A binder for this site has to satisfy two kinds of surface at once. One is greasy: a target helix offering Ile7, Phe8, Ala11, Leu14 and Ala18, plus Trp76 and the loop Leu141-Leu142-Phe143-Val144. The other is charged and polar: Arg36, Glu38, Asp137 and Arg140, along with the loop from Thr106 to Glu110, whose exposed backbone can also form hydrogen bonds. The puzzle is which side chain to place against which patch.

The target is thioredoxin from Paenibacillus, a small redox protein whose active-site motif, Trp-Cys-Gly-Pro-Cys, begins at Trp76. The binder is a 77-residue bundle of three helices. All structures and all effects on binding described here are computed by a model; none is measured.

Target sequence: MKRNLLIFGLALALAGLALFQHDRIDRNSSVYAAGRQELKVASPVPAFTLKGLDGGEYKVGGARDKPLMVNFWASWCGPCREEAPALKQVYDRYKGQFDLYAVNVTRGDELEAVKRFVNQAQFSFPVLLDTSGEAADAYRLLFVPTSFLIDRQGRLKEVIHVLPPDQLEDKIKRLIAS

Starting binder sequence: MEEEFRRFMDFLERMYRKFRRKGKKGLASLVEAIYLLMMLLYMMLESTPSPRERRKIERLMRQLMRQYKKMFKKLAA

Here is the predicted structure of the unmutated complex.
Amino acid sequence: MKRNLLIFGLALALAGLALFQHDRIDRNSSVYAAGRQELKVASPVPAFTLKGLDGGEYKVGGARDKPLMVNFWASWCGPCREEAPALKQVYDRYKGQFDLYAVNVTRGDELEAVKRFVNQAQFSFPVLLDTSGEAADAYRLLFVPTSFLIDRQGRLKEVIHVLPPDQLEDKIKRLIAS
Amino acid sequence: MEEEFRRFMDFLERMYRKFRRKGKKGLASLVEAIYLLMMLLYMMLESTPSPRERRKIERLMRQLMRQYKKMFKKLAA
Repeated sequence: MKRNLLIFGLALALAGLALFQHDRIDRNSSVYAAGRQELKVASPVPAFTLKGLDGGEYKVGGARDKPLMVNFWASWCGPCREEAPALKQVYDRYKGQFDLYAVNVTRGDELEAVKRFVNQAQFSFPVLLDTSGEAADAYRLLFVPTSFLIDRQGRLKEVIHVLPPDQLEDKIKRLIAS
Repeated sequence: MEEEFRRFMDFLERMYRKFRRKGKKGLASLVEAIYLLMMLLYMMLESTPSPRERRKIERLMRQLMRQYKKMFKKLAA
């Protein structure tokens, strides 16, 4: 009994420590992409078309004028709430040099909660509604938040999760320079 | 492991929505906590190069997925 509680407690502590050190996501980005044959680094990303909260239609896939960050999120997601200020800051700072589409996993979310989240976070980039889950399925999404950095040729450059604001900014600057 | 994990995370999303609709905020909060735990474990698994250590993490994850799937199905019934 008590040894099982110690093992669970140790597992939680190790998981927390690993997340605290942030470096593992950068180190494992190529490993993550290699484990997903349909979504490989340097390969074309799956295409999709979704409607936004603004009523517009947005397409992902193929060549573009600017690189793109596709951010998958949900309104109930605590880490998504924590990253939202950094997303707004980096987008506001570098808009015009890249696009950001915030794709809400609407299959498991509620539209009024999504609207409240977007209003509170003051998102200035398009919010897309994946109501059928087709975009999440095409990208084989494992959890939120997860972002896919896509170059001007429509190829996957990197997959990232929650990062400190300075690390996120560095990733966006590298995406822009690519 | 990837497909098994994805199905379990989808299951947690469904349970969160169900408990929220039923006004069971405590259970919904527990689902959120387990979602975060499993996310952290998956990120740790991906950052672990040793096949031996990866298998240990995978066993823990499968054990947790089985236990919580049973528990939430029972609580949602």

In each round, the mutant is compared with the parent, meaning the best design so far. Try to guess each answer before reading on.

### Glu46 to serine

What happens when p.Glu46Ser swaps a charged side chain for a small polar one near the end of binder helix 2? The mutant is predicted to bind far worse, so the parent stays. Glu46 makes only slight contact with the target's Tyr32, and the model finds no dependable placement for the mutant. Losing the negative charge may matter, but so small a contact does not explain so large a drop.

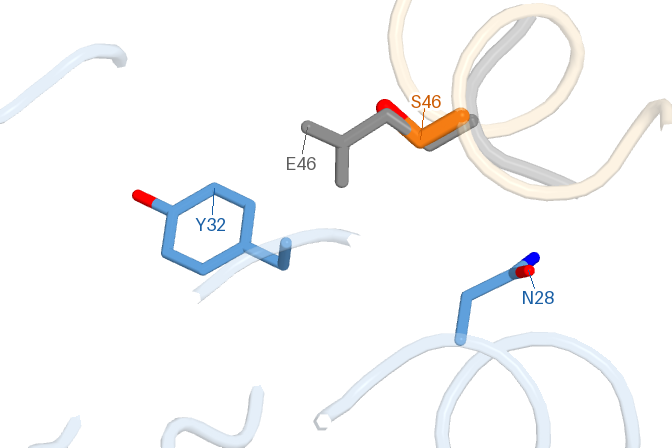
p.Glu46Ser, with the old side chain gray, the new one orange, and the target's Asn28 and Tyr32 blue. Dashes in these pictures mark polar contacts in a single prediction; the text counts only contacts that most of the models share.

### Leu27 to alanine

Does trimming a large side chain with p.Leu27Ala, at the start of binder helix 2, change anything? Hardly: predicted binding is about level, and the parent is kept. Neither Leu27 nor Ala27 has a lasting contact with the target, which probably explains the indifference.

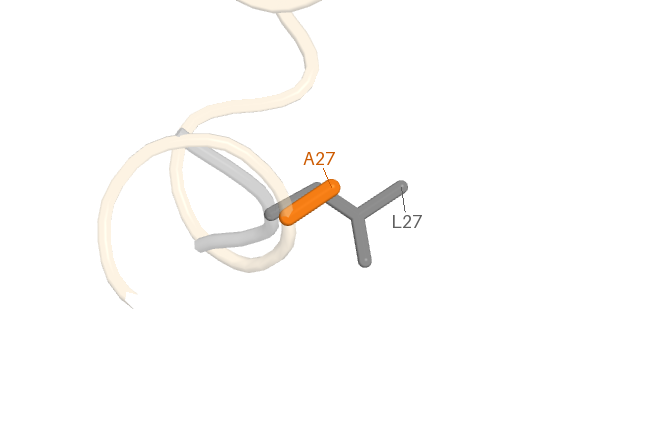
p.Leu27Ala, old side chain gray and new one orange, with no target residue close enough to be drawn.

### Phe5, Met44 and Glu46 together

What does the triple replacement p.Phe5Tyr + p.Met44Ile + p.Glu46Leu do? It is expected to hurt binding badly, and the parent remains. In the parent, Phe5 on helix 1 packs against the target's Leu142 and Phe143, while Met44 on helix 2 covers Leu14 and Ala18. The mutant has no trustworthy pose, so its new contacts cannot be read. Glu46 is again lost, as in the serine mutant, but the three effects cannot be separated.

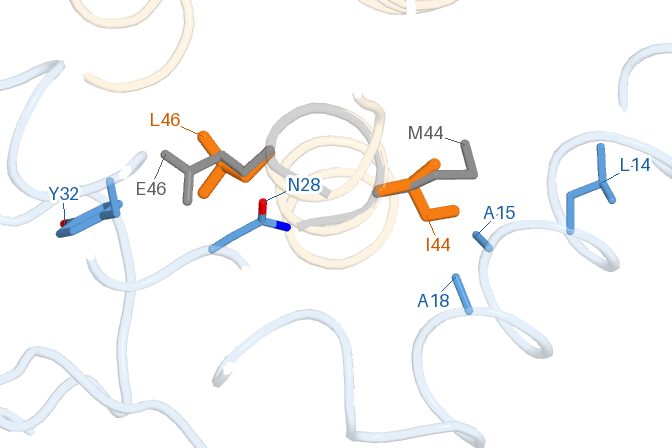
p.Met44Ile and p.Glu46Leu, old side chains gray and new ones orange, near the target's Leu14, Ala15, Ala18, Asn28 and Tyr32 in blue.

### Leu60 to valine

Does p.Leu60Val, a slightly smaller greasy side chain on binder helix 3, shift the balance? The modelled interaction is essentially unchanged, and the parent carries on. Neither side chain holds a steady contact with the target, and both are nonpolar, so a flat result is unsurprising.

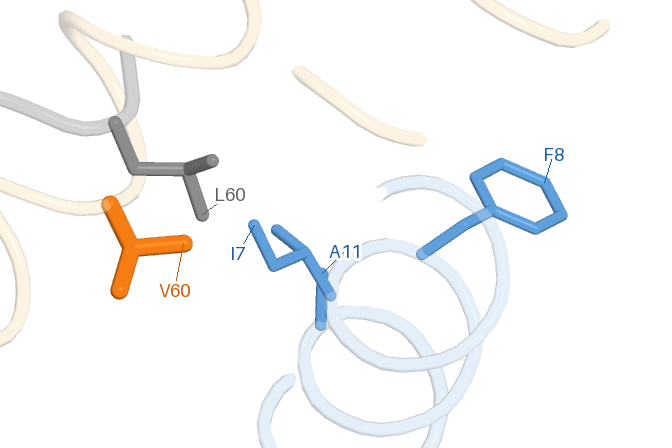
p.Leu60Val, old side chain gray and new one orange, with the target's Ile7, Phe8 and Ala11 blue.

### Glu46 to alanine

If serine is replaced by an even plainer side chain, how does p.Glu46Ala fare? It falls far behind in the prediction, and the parent holds. The slight touch on the target's Tyr32 gives way to a mutant with no reliable pose. Serine, alanine and, in company, leucine all lack the carboxylate, so the charge is a reasonable suspect, though the contacts do not prove it.

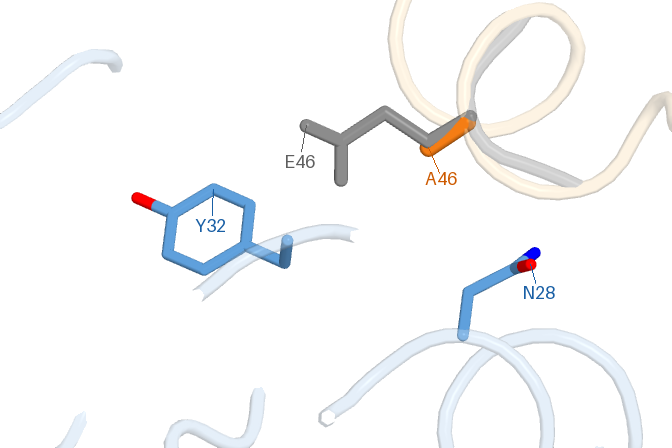
p.Glu46Ala, old side chain gray and new one orange, beside the target's Asn28 and Tyr32 in blue.

### Tyr16 to arginine

Tyr16 on binder helix 1 lies against the target's Trp76, aromatic on aromatic; can p.Tyr16Arg do as well? It is predicted to improve binding by a large margin, and this mutant becomes the parent. Arg16 still packs on Trp76 and adds a hydrogen bond to the backbone of Gly108. Binder Arg6 also gains packing on Leu141. The likely advantage is that arginine's long side chain can cover the ring and serve a polar partner too.

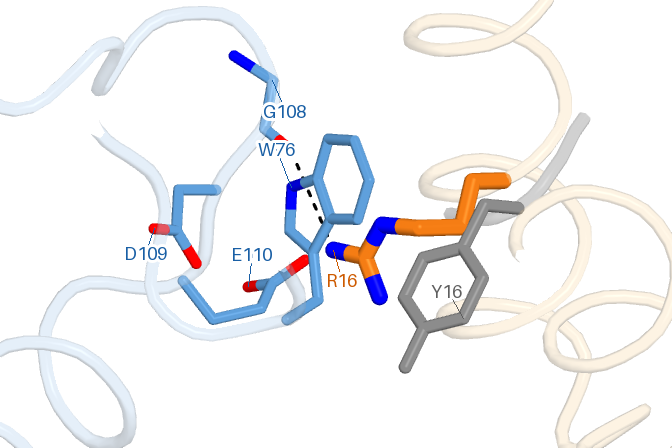
p.Tyr16Arg, old side chain gray and new one orange, with the target's Trp76, Gly108, Asp109 and Glu110 blue.

### Glu32 to arginine

Glu32, on binder helix 2, also packs on Trp76; what does reversing its charge with p.Glu32Arg do? The mutant comes out behind in the prediction, and the parent stays. Arg32 keeps the Trp76 contact. Elsewhere, Ile34 gains packing on the target's Phe8 while Arg6 loses Leu141. That exchange does not clearly explain the loss, which leaves the charge reversal as the main suspect.

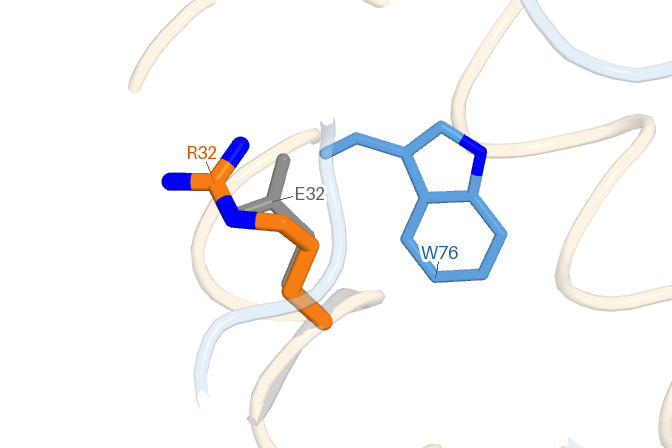
p.Glu32Arg, old side chain gray and new one orange, against the target's Trp76 in blue.

### Met39 to arginine

Can p.Met39Arg, in the middle of binder helix 2, replace a greasy side chain that packs on the target's Phe143? On its own it is expected to weaken binding, so the parent is retained. Arg39 keeps Phe143 and adds Pro79, yet both partners are nonpolar. A charge that gains no polar partner may cost more than the extra packing returns.

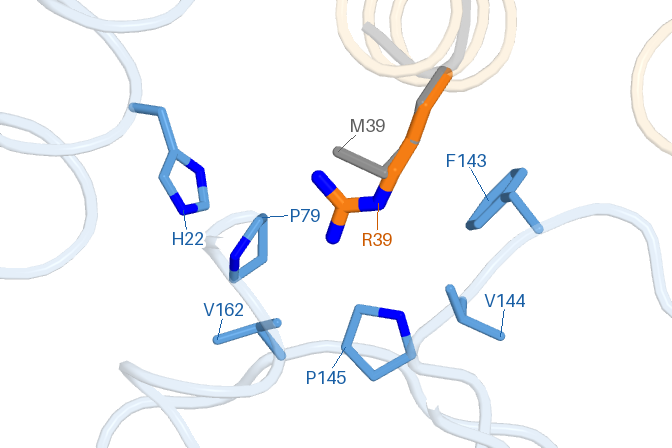
p.Met39Arg, old side chain gray and new one orange, with the target's Pro79, Phe143, Val144 and neighbouring residues blue.

### Glu2 to arginine

What if the charge is flipped at the tip of binder helix 1, with p.Glu2Arg? Predicted binding barely moves, and the parent continues. Glu2 packs on the target's Leu142; Arg2 keeps that, adds a salt bridge with Glu38 and hydrogen-bonds to the backbone of Arg140. The contacts look richer, but they do not explain why the prediction stays flat.

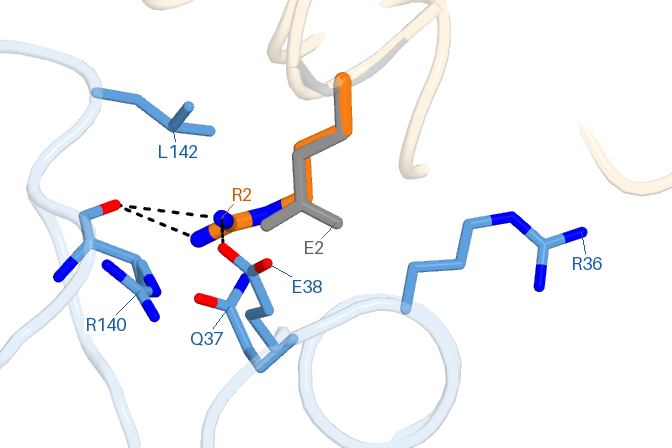
p.Glu2Arg, old side chain gray and new one orange, with the target's Arg36, Gln37, Glu38, Arg140 and Leu142 blue.

### Arg16 to lysine

Is a positive charge all that position 16 needs, or does p.Arg16Lys lose something? The modelled interaction gets much weaker, and the parent keeps Arg16. Lys16 still packs on the target's Trp76 but loses the hydrogen bond to Gly108's backbone. Since the charge is unchanged, that lost bond is a plausible part of the cost.

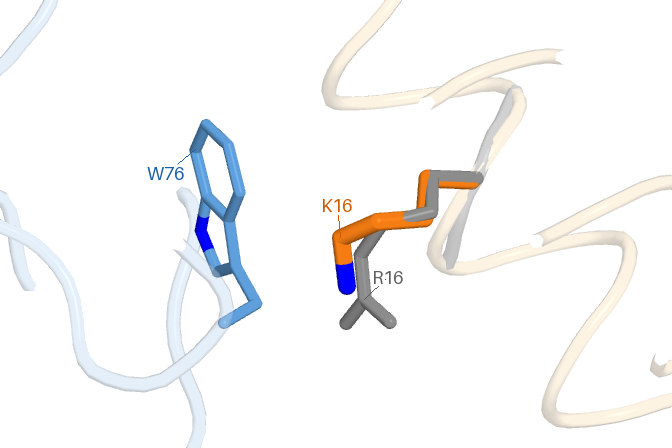
p.Arg16Lys, old side chain gray and new one orange, beside the target's Trp76 in blue.

### Met43 to glutamine

How much does binder helix 2 need a greasy side chain at position 43, where p.Met43Gln brings in a polar one? Not much, it seems: the mutant is predicted to bind about as well, and the parent is unchanged. Both side chains pack on the target's Phe143, which may be why the swap is tolerated.

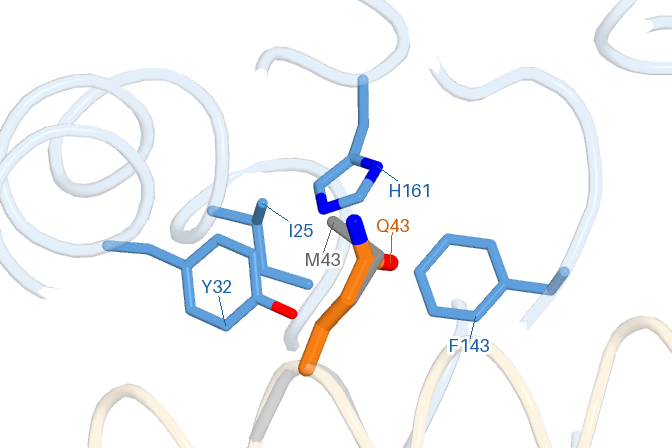
p.Met43Gln, old side chain gray and new one orange, with the target's Ile25, Tyr32, Phe143 and His161 blue.

### Glu2, Glu32 and Met43 together

What follows from p.Glu2Arg + p.Glu32Asp + p.Met43Phe? This mutant is predicted to bind far worse, and the parent stands. The whole binder settles differently. Arg2 now bonds to the backbones of the target's Arg107 and Asp109, the shorter Asp32 loses Trp76, and Phe43 packs broadly, from Trp76 and Val105 to the Leu141-Val144 loop. More aromatic contact does not rescue the design. Glu2Arg alone is neutral, but the damage cannot be assigned to either partner.

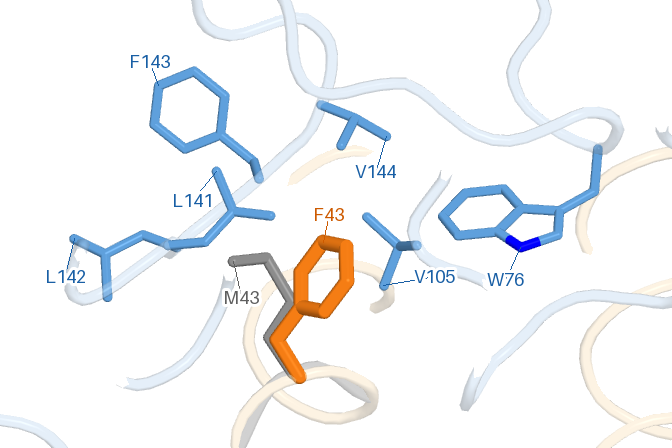
p.Met43Phe, old side chain gray and new one orange, with the target's Trp76, Val105 and Leu141 to Val144 blue.

### Arg17 to lysine

Next door to Arg16, does p.Arg17Lys matter in the same way as lysine at 16? Here the mutant comes out ahead in the prediction and becomes the new parent. Arg17 hydrogen-bonds to the backbones of the target's Thr106 and Arg107; Lys17 bonds to those of Arg107 and Asp109. Both pack on Gly108. Lysine keeps the charge and the polar contacts, but these do not show why it is better.

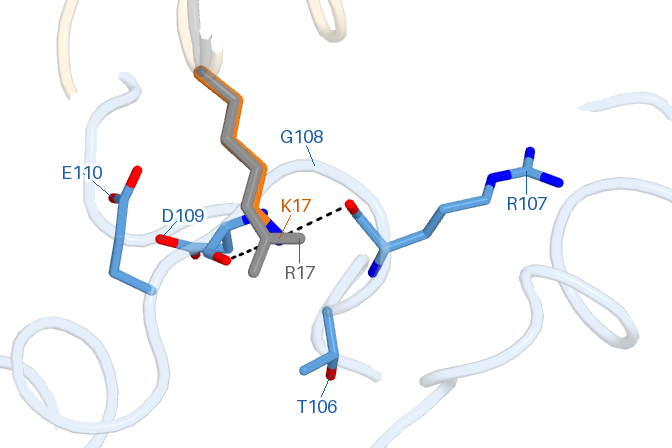
p.Arg17Lys, old side chain gray and new one orange, with the target's Thr106 to Glu110 blue.

### Arg16, Arg20 and Glu32 together

What does p.Arg16Tyr + p.Arg20Lys + p.Glu32Tyr do to the side facing Trp76? It is expected to hurt binding severely, so the parent remains. In the parent, Arg16 packs on Trp76, bonds to Gly108's backbone and forms a salt bridge with Glu110; Arg20 just reaches Glu110. The mutant has no convincing pose. Tyrosine cannot supply Arg16's charge, a likely contributor, but the replacements are not separated.

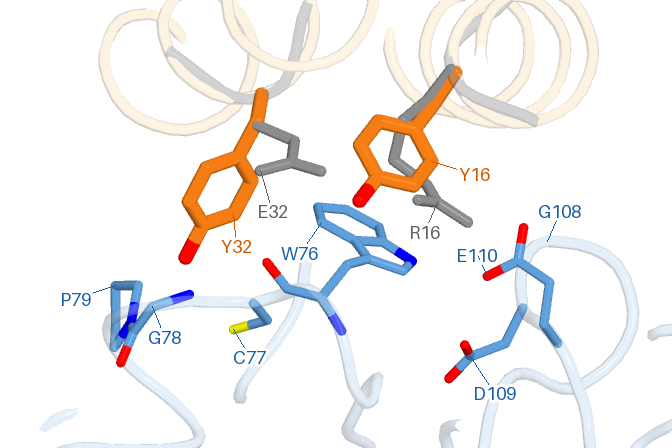
p.Arg16Tyr and p.Glu32Tyr, old side chains gray and new ones orange, with the target's Trp76, Gly108, Asp109, Glu110 and neighbours blue.

### Phe5 to valine

Can helix 1 do without its aromatic ring when p.Phe5Val is made? Apparently so: predicted binding is about the same, and the parent is kept. Phe5 packs on the target's Leu142 and Phe143, whereas Val5 has no lasting contact. Binder Met9 picks up Leu142, which may offset part of the loss, although Met43 also lets go of Phe143.

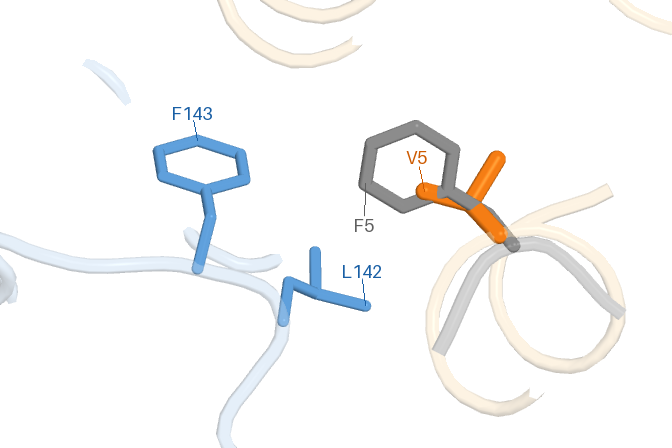
p.Phe5Val, old side chain gray and new one orange, with the target's Leu142 and Phe143 blue.

### Glu2, Leu41 and Gln67 together

How does p.Glu2Met + p.Leu41Glu + p.Gln67Leu, one replacement on each helix, turn out? The mutant is predicted to bind worse, and the parent holds its place. The pose shifts. Glu2's salt bridge with the target's Arg36 disappears, and Met2 packs on Gly108, Asp109 and Glu110. Glu41 sits against Ala18, and Leu67 against Leu10. A charge facing the greasy helix is a poor match, but the blame is shared.

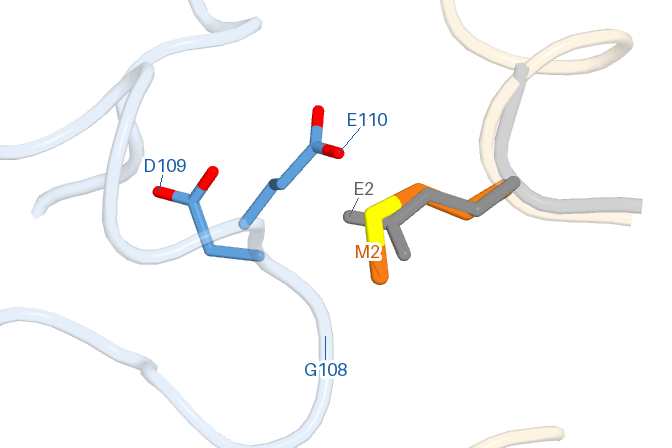
p.Glu2Met, old side chain gray and new one orange, with the target's Gly108, Asp109 and Glu110 blue.

### Glu2, Asp10 and Met39 together

Two replacements seen before return with a new one: what does p.Glu2Arg + p.Asp10Ile + p.Met39Arg do? The modelled interaction gets stronger, and this mutant becomes the parent. Arg2 trades a salt bridge with the target's Arg36 for one with Glu38, and bonds to Gln37 and to Arg140's backbone, though it sits near Arg140's like charge. Ile10 removes a negative charge near Asp137 and packs on Arg107, which now pairs with binder Glu13. Arg39 covers Pro79 and Phe143. Easing the repulsion at Asp137 may help, but Ile10 is never tested alone.

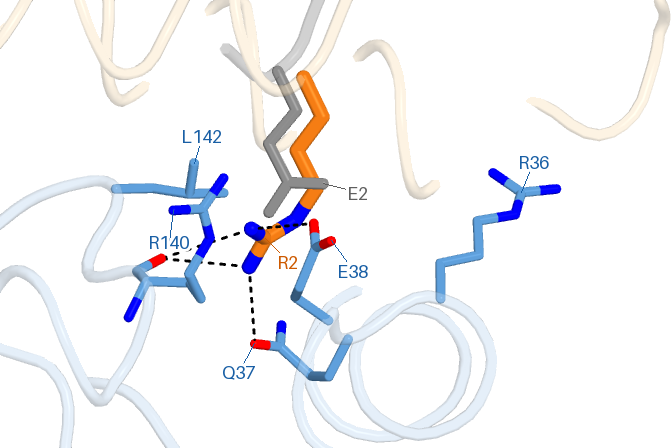
p.Glu2Arg, old side chain gray and new one orange, with the target's Arg36, Gln37, Glu38, Arg140 and Leu142 blue.

### Arg20, Met43 and Met71 together

Does p.Arg20Lys + p.Met43Leu + p.Met71Pro alter the balance? Predicted binding is nearly identical, and the parent stays. Lys20 still packs on the target's Glu110. Leu43 keeps Phe143 and gains His161, but loses Ile25, Asp26 and Ser29, including the bond Met43's backbone makes to Ser29. Pro71 gives up Phe8. The contacts do not explain why these losses cost so little.

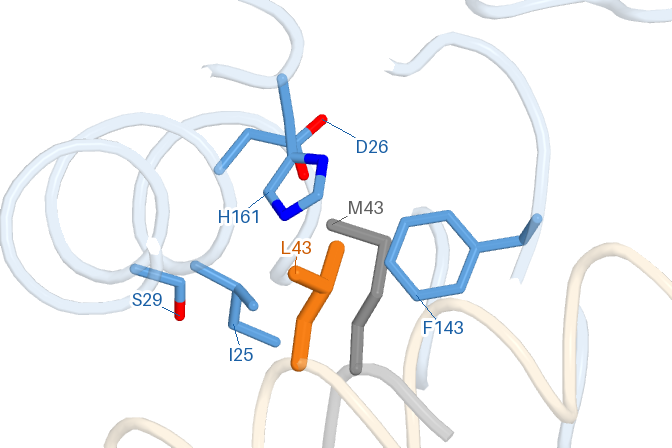
p.Met43Leu, old side chain gray and new one orange, with the target's Ile25, Asp26, Ser29, Phe143 and His161 blue.

### What this target wants from a binder

The best design overall is the parent from the last comparison. It carries p.Glu2Arg + p.Asp10Ile + p.Tyr16Arg + p.Arg17Lys + p.Met39Arg and is predicted to bind far better than the starting binder.

Final binder sequence: MREEFRRFMIFLERMRKKFRRKGKKGLASLVEAIYLLMRLLYMMLESTPSPRERRKIERLMRQLMRQYKKMFKKLAA

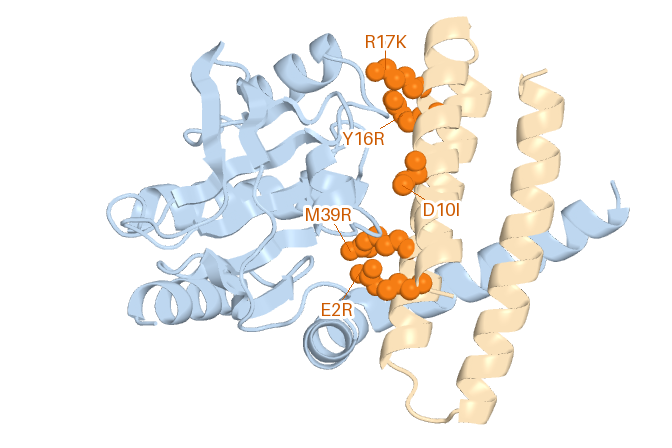
The whole final complex, target pale blue and binder pale orange, with the side chains that differ from the start as orange spheres.

The predictions favor arginine at binder position 16 most clearly. It packs on Trp76, bonds to Gly108's backbone and pairs with Glu110; lysine alone is predicted to be much worse there, and tyrosine is worse both at the start and in company. At position 17, lysine is favored over arginine, so the two basic residues are not interchangeable.

The predictions also favor keeping glutamate at 46. Every replacement there fares badly in the model, though leucine is tried only in company. In the final model Glu46 pairs with the target's Arg36, which fits a need for negative charge. Glutamate is also the safer choice at 32, beside Trp76: arginine is predicted to be worse alone, while aspartate and tyrosine appear only in failing combinations.

Arginine at 2, isoleucine at 10 and arginine at 39 are favored as a set. Alone, and in an earlier parent, the first is neutral and the third harmful in the prediction, so treat them as a package rather than as three separate rules.

The greasy surfaces still seem to need cover, from Tyr35 and Tyr42 on Phe143 and from leucines on the target's Ala11, Leu14 and Ala18, although these binder residues are mostly untested. Single positions there can be forgiving: valine at 5 and glutamine at 43 cost little in the model. Avoid assuming that a longer list of contacts means a better prediction, and be wary of placing a charge against the greasy helix, a warning that rests on one combined mutant.